A surface made largely of β-strands poses a double chemical problem: a binder must line up with its backbone hydrogen-bonding groups while fitting side chains among its nonpolar and charged residues. Here that surface belongs to a fimbrial protein from Serratia marcescens, and the binder is a 71-residue miniprotein. Every structure and verdict on binding below is a prediction from a modelled interface, not a measurement.

The target: MNKTKLALMFGGLVALGASALPAHAELSVGTTTQADIHFSGVLPKVTLNITPASNLQAGEIASGTTLADLEISTIDGSQQILALLPDDTTFKEKIFDEKSMAAKIHSETDPNHVIGVRVGSKEENVVVQGVEGHSYLMTNTALAKTSGWNISTDGLNNDVAPGSYPVLLTAYSYKN

The starting binder: SRRVPLELYTFAEDPGGAVRSRLLIIAGPEDGTAEAVLRVLDRIDVDALSPADRRKYERLRRRFERAARRQ

The predicted pose of the binder on its target:
């Protein structure tokens, strides 16, 4: 069954259900209850720390300028696959490569005013993985915290127009 | 291409399930952006914020509410 499901995924799967990926992939929630705490079944809670850049100016911003550093860590220090979901409500026109996501964030004042951005890592410690219809940036090994992850400008940002540009990110522990 | 500062604010929401973080990037004069900033702030779950982020939220909201009244 398991090998046949994997082969059918790549060779024209018969409609056997929605689950072409491992059926028991799990993403942590940020909170547990006493009823949900199991020794082997509870994924640890994470934090997402965003450190914004300082002293940036609107107008011309060079491609690759860091807007914020990102750090996901487990609260209990355990080593887990750590996952980041850039939310579809703020990140538009997503383009993934193997280790990053390029997108556009839009002004609330005028959606034609955009900032091109890339979410990824300065280090070789991130992969893109699909889970249940969403693409995540994940650590490529179990870690207690991420290293070198950031949001930066992507493409030519010659004139960042006045406006408010929201960005929404969610972090998880992940178990495949 | 004015030399207008980018102001960046972070808020961490813990709505009982996932750790959500919001980065708000504000470019331009307060009067020109106040309504847009307030619309973004309206989406934040204030009850899910830490006390420090709640104080930051309230300070930022008052600032832009004042700016909106001048318009």
């Amino acid at each position: 069954m398991n090998k046949t499901k994997l082969a059918l995924m790549f060779g024209g799967l018969v409609a056997l259900g929605a689950s072409a990926l491992p059926a028991h992939a799990e993403l942590s929630v940020g909170t547990t209850t006493q009823a949900d705490i199991h020794f082997s079944g509870v994924l640890p809670k994470v934090t997402l720390n965003i450190t914004p850049a300082s002293n940036l100016q609107a107008g011309e911003i060079a491609s690759g300028t860091t807007l914020a550093d990102l750090e996901i860590s487990t609260i209990d220090g355990s080593q887990q696959i750590l996952a980041l979901l850039p939310d579809d409500t703020t990140f538009k026109e997503k383009i993934f490569d193997e280790k990053s996501m390029a997108a556009k964030i839009h002004s609330e004042t005028d959606p034609n005013h955009v900032i091109g951005v890339r979410v990824g890592s300065k280090e070789e410690n991130v992969v893109v993985q699909g889970v249940e219809g969403h693409s995540y940036l994940m650590t490529n090994t179990a870690l207690a915290k991420t290293s070198g992850w950031n949001i930066s400008t992507d493409g030519l940002n010659n004139d960042v127009a006045p406006g408010s540009y929201p960005v929404l990110l969610t972090a998880y522990s992940y178990k495949n | 291409s004015r030399r207008v500062p980018l102001e960046l604010y972070t808020f961490a929401e813990d709505p009982g399930g996932a750790v959500r973080s919001r980065l708000l990037i504000i470019a331009g004069p307060e009067d020109g952006t106040a309504e847009a900033v307030l619309r973004v702030l309206d989406r934040i779950d204030v009850d899910a914020l830490s006390p420090a982020d709640r104080r930051k939220y309230e300070r930022l909201r008052r600032r832009f509410e004042r700016a909106a009244r001048r318009q």

Each round makes one substitution in the parent, meaning the best binder so far.

True or false: L23R is predicted to outperform the parent. False; it underperforms badly. Binder L23, in the second strand, pairs its backbone with target V167 and rests its side chain against that valine. With arginine, no reliable bound structure emerges, probably because a long, charged side chain suits this nonpolar spot poorly.

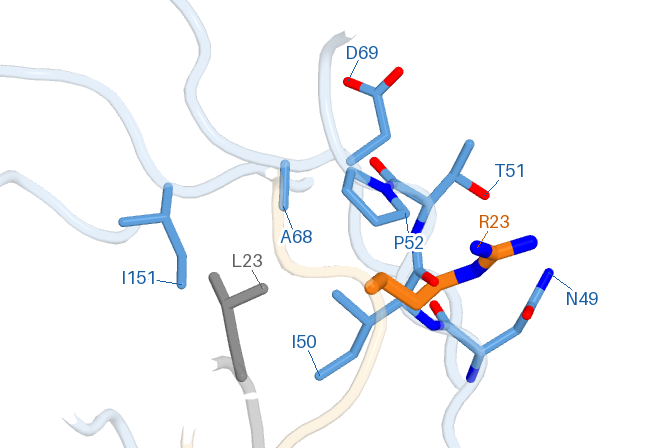
L23R overlaid on the parent's pose near target I50, P52 and A68, with the old side chain gray, the new one orange and target residues blue. Only one of the repeated predictions is pictured each time, with dashes for its possible hydrogen bonds; only those that persist from model to model count as bonds in the text.

What verdict does A27L earn? Unfavourable; predicted binding goes down. Binder A27 forms a backbone hydrogen bond with target G163. Leucine keeps it and adds contact with target A58, V160, A161, P162 and Y165, but binder S21 loses its hydrogen bond to the backbone of target L48. The extra bulk may shift the strand, costing more than it gains.

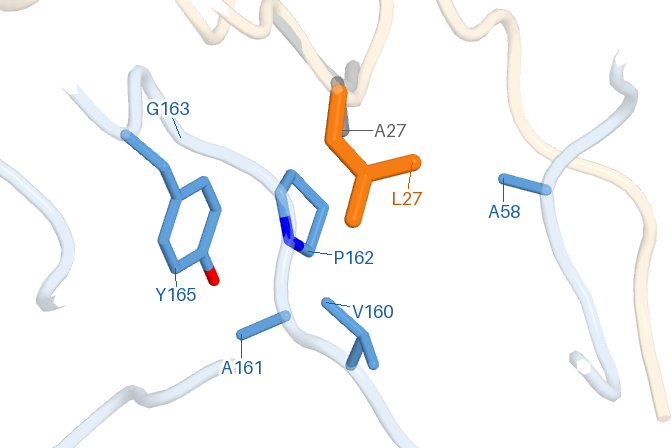
A27L among target A58, V160, P162, G163 and Y165.

How does L6K stack up against the parent? Far behind in predicted binding. Binder L6, in a loop, bonds to target L56 backbone to backbone and nestles against L56, Q57 and A58. The lysine variant cannot be placed with confidence, which suggests that leucine's branched, nonpolar side chain helps anchor this loop.

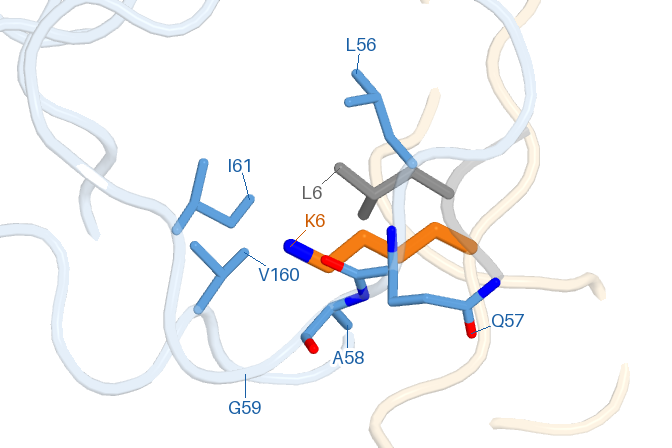
L6K overlaid on the parent's pose beside target L56, Q57 and A58.

Does L24R weaken or strengthen predicted binding? It weakens it greatly. Binder L24 only grazes target S164, Y165 and P166, yet arginine leaves the binding mode uncertain. Such light contacts do not explain the loss; leucine may help hold the binder's own strand in shape.

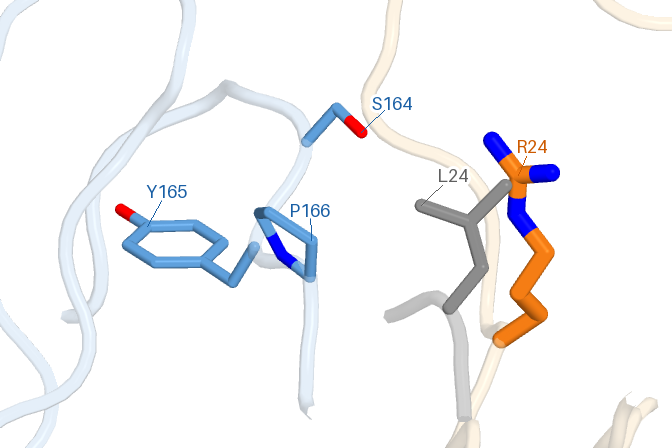
L24R overlaid on the parent's pose near target S164, Y165 and P166.

Would A36G count as affinity-maturing? Yes, predicted affinity rises sharply. Binder A36, in the first helix, presses on target E108, whereas glycine merely brushes E108, T109 and S164. Binder E35 now meets target T109, and binder V37 gains a backbone hydrogen bond to target S164, although binder R39 gives up its salt bridge with E108. Removing the methyl group plausibly lets the helix settle better against the target, despite glycine's usual cost to helix stability. A36G is carried forward.

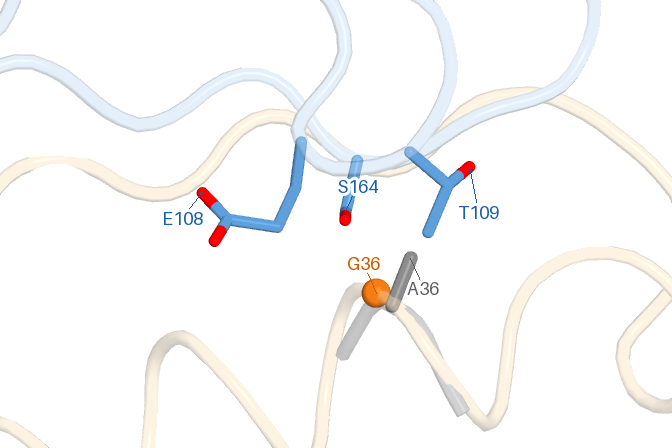
A36G beside target E108, T109 and S164.

Does I25L gain or lose affinity, and why? It is predicted to lose a great deal. Both isoleucine and leucine at this binder strand position pair with the backbone of target Y165, so the contacts offer no explanation. Isoleucine's β-branched shape generally favors strands and may fit better here.

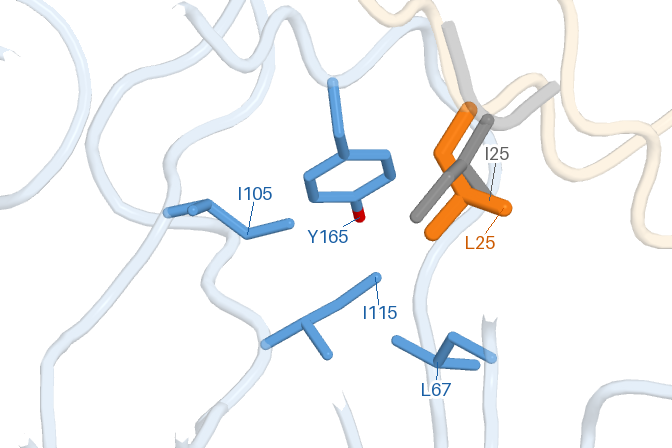
I25L near target L67, I105, I115 and Y165.

True or false: R43M should beat the parent in modelled binding. False; it falls well short. Binder R43 reaches from the helix to form a salt bridge with target E108, which uncharged methionine scarcely touches. Binder E35 also loses target T109, while binder L8 picks up target L67. Losing the charge pair is the likely cost.

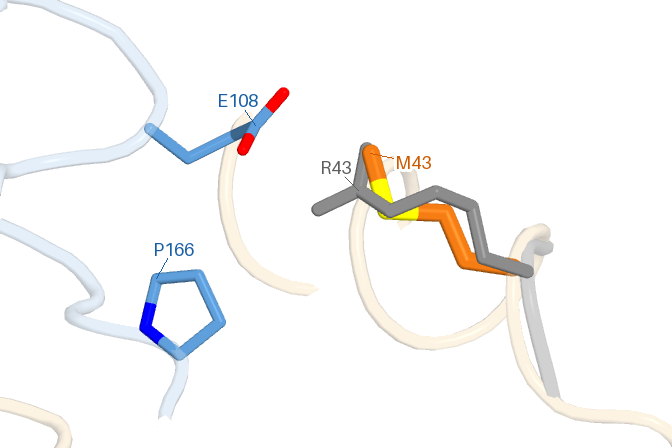
R43M near target E108 and P166.

What is the verdict on P5L? Strongly unfavourable; computed binding drops. Binder P5 skims target L56, Q57 and A58, while leucine makes no lasting target contact, and binder L8 again gains target L67. Proline restricts the backbone, so it may hold this loop in shape for its neighbours, binder V4 and L6.

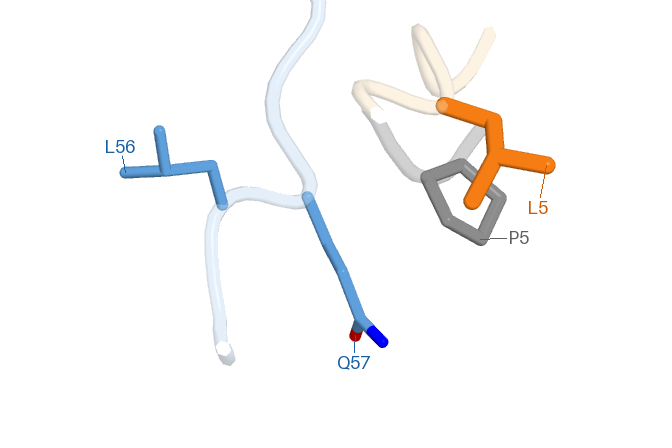
P5L beside target L56 and Q57.

Where does T10I stand against the parent? A long way behind, by prediction. Binder T10, in the first strand, lies against target I50 and P52. Isoleucine might seem a natural match for these nonpolar partners, but it yields no dependable complex. Threonine's smaller size or its hydroxyl may matter; this round cannot say which.

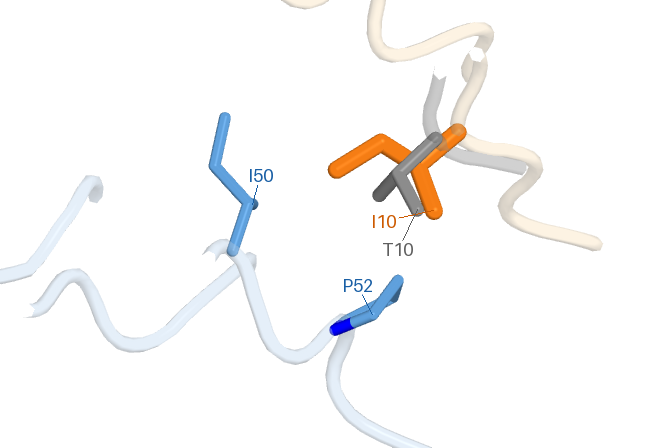
T10I beside target I50 and P52.

Is L6A expected to weaken or strengthen binding? To weaken it severely. Alanine removes most of the binder side chain that lies against target L56, Q57 and A58, and the model finds no convincing pose. Since lysine fares similarly, the position seems to need both bulk and nonpolar character.

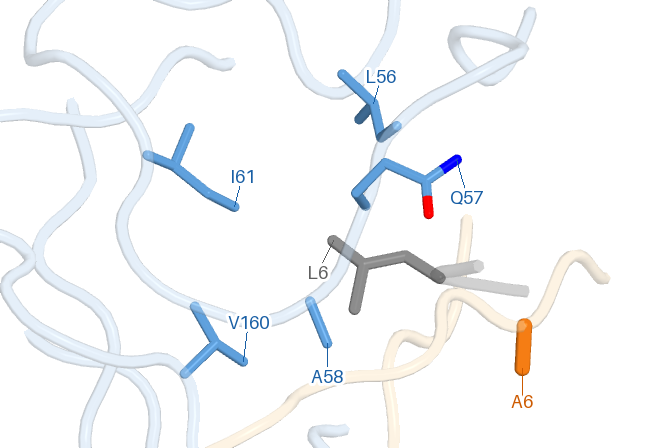
L6A overlaid on the parent's pose near target L56, Q57, A58 and I61.

Does R2Y mature affinity? No, it erodes predicted affinity heavily. Binder R2, near the N-terminus, lightly touches target A58, G59 and A161. Tyrosine holds no steady contact, and the distant binder A18 loses its contact with target Y172. These small changes leave the size of the drop unexplained.

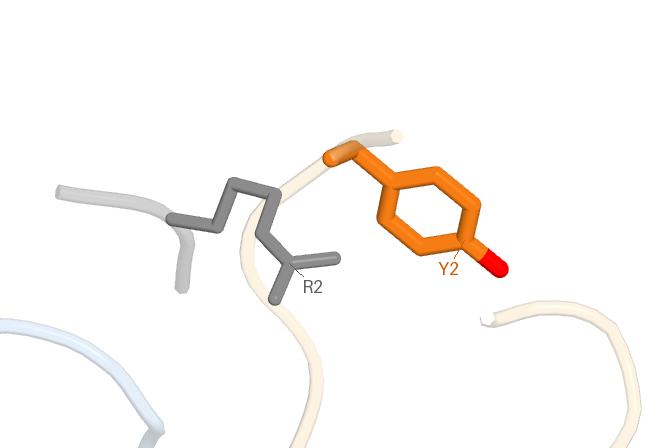
R2Y, with the parent overlaid on the variant's pose and no target residue close enough to draw.

Is affinity gained or lost with R39F, and how? Much is lost, the model predicts. Both arginine and phenylalanine at this binder helix position lean on target E108, but the variant loses the salt bridge between binder R43 and E108. An aromatic ring is a poor partner for a carboxylate and may disturb that neighbouring charge pair.

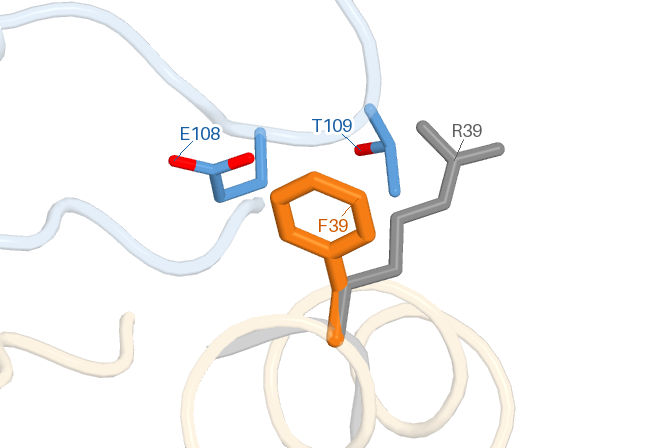
R39F beside target E108 and T109.

True or false: L24A outperforms the parent in predicted binding. False, by a wide margin. In the current parent, binder L24 sits against target S164; with alanine, no trustworthy pose remains. Taken with L24R, this suggests that a sizeable nonpolar side chain is needed, perhaps as much for the binder's own packing as for the target.

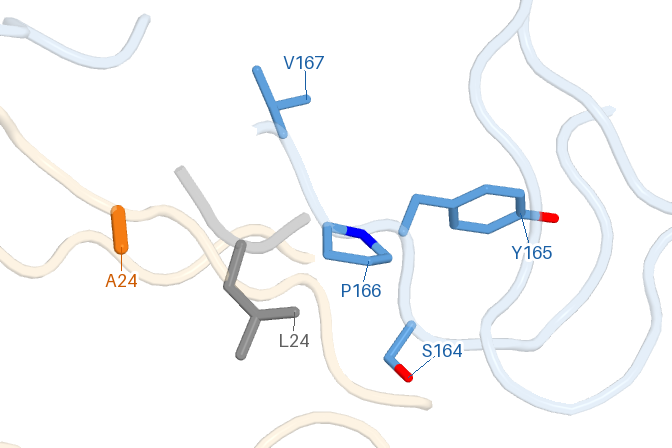
L24A overlaid on the parent's pose near target S164, Y165, P166 and V167.

What verdict would you give V4Y? Favourable; predicted binding goes up. Binder V4, in the N-terminal loop, forms a backbone hydrogen bond with target A58. Tyrosine preserves it, packs against target A58 and P162, and hydrogen-bonds to the backbone of target V160, while binder L8 gains target L67. The longer aromatic side chain appears to bridge two target loops. V4Y joins A36G in the parent.

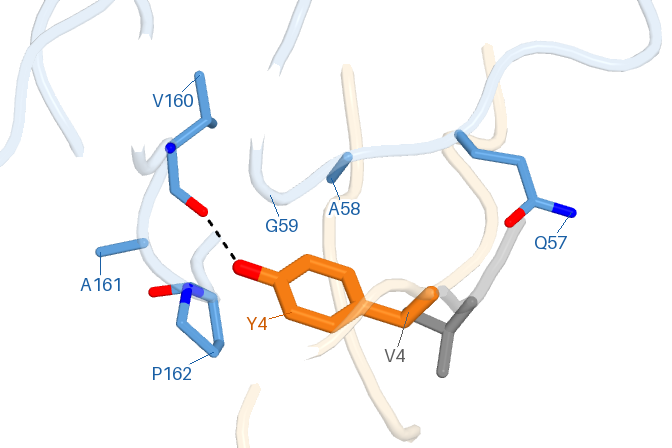
V4Y among target A58, V160, A161 and P162.

How does R22W compare with the parent? It comes out ahead in predicted binding. Binder R22, in the second strand, lies on target L168; tryptophan covers both L168 and P166, and its broad ring probably suits that nonpolar patch better. Binder R39 also gains contact with target T109, and binder R43 a hydrogen bond to target T89. Binder L8 loses target L67, and binder D14 its salt bridge with target K45. R22W is kept.

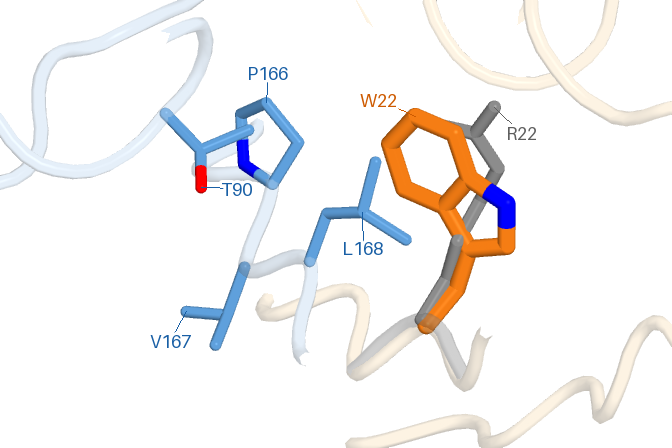
R22W beside target P166, V167 and L168.

Does Y9F weaken or strengthen binding? Neither; the prediction is about steady. Neither ring at this position in the binder's first strand makes sustained contact with the target, so the hydroxyl seems to matter little. The parent keeps Y9.

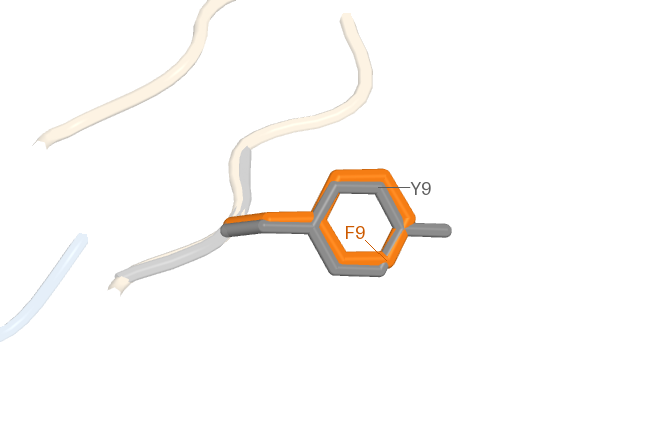
Y9F, with no target residue close enough to draw.

The best design overall carries V4Y+R22W+A36G. It has a confidently modelled interface and is predicted to bind far better than the starting binder.

Its sequence: SRRYPLELYTFAEDPGGAVRSWLLIIAGPEDGTAEGVLRVLDRIDVDALSPADRRKYERLRRRFERAARRQ

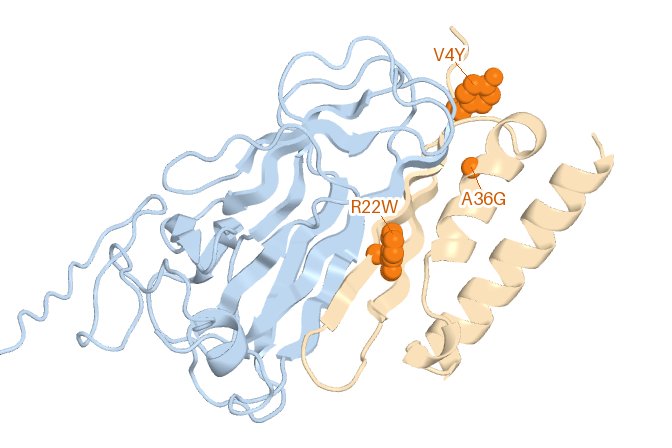
The final complex, with the target pale blue, the binder pale orange and the side chains that differ from the start as orange spheres.

The predictions favor a binder built around strand pairing, with binder V19, S21, L23, I25 and A27 bonding to the backbone of target A171, L169, V167, Y165 and G163, respectively. Along that binder strand, they prefer a broad aromatic at 22 over target P166 and L168, leucine at 23 and 24, isoleucine at 25 and a small residue at 27. Against target L56, Q57 and A58, they favor a binder loop with tyrosine at 4, proline at 5 and leucine at 6, with arginine retained at 2. Threonine at binder position 10 suits target I50 and P52. Near target E108 and T109, the binder helix does best with glycine at 36 and arginines at 39 and 43.

The same predictions argue against putting positive charge at binder positions 6, 23 or 24, trimming leucine 6 or 24 to alanine, enlarging 10 or 27, or replacing the arginines that face target E108 with nonpolar residues. Added bulk is favored at 4 and 22, where aromatic rings find nonpolar target surface while the backbone pairing stays intact.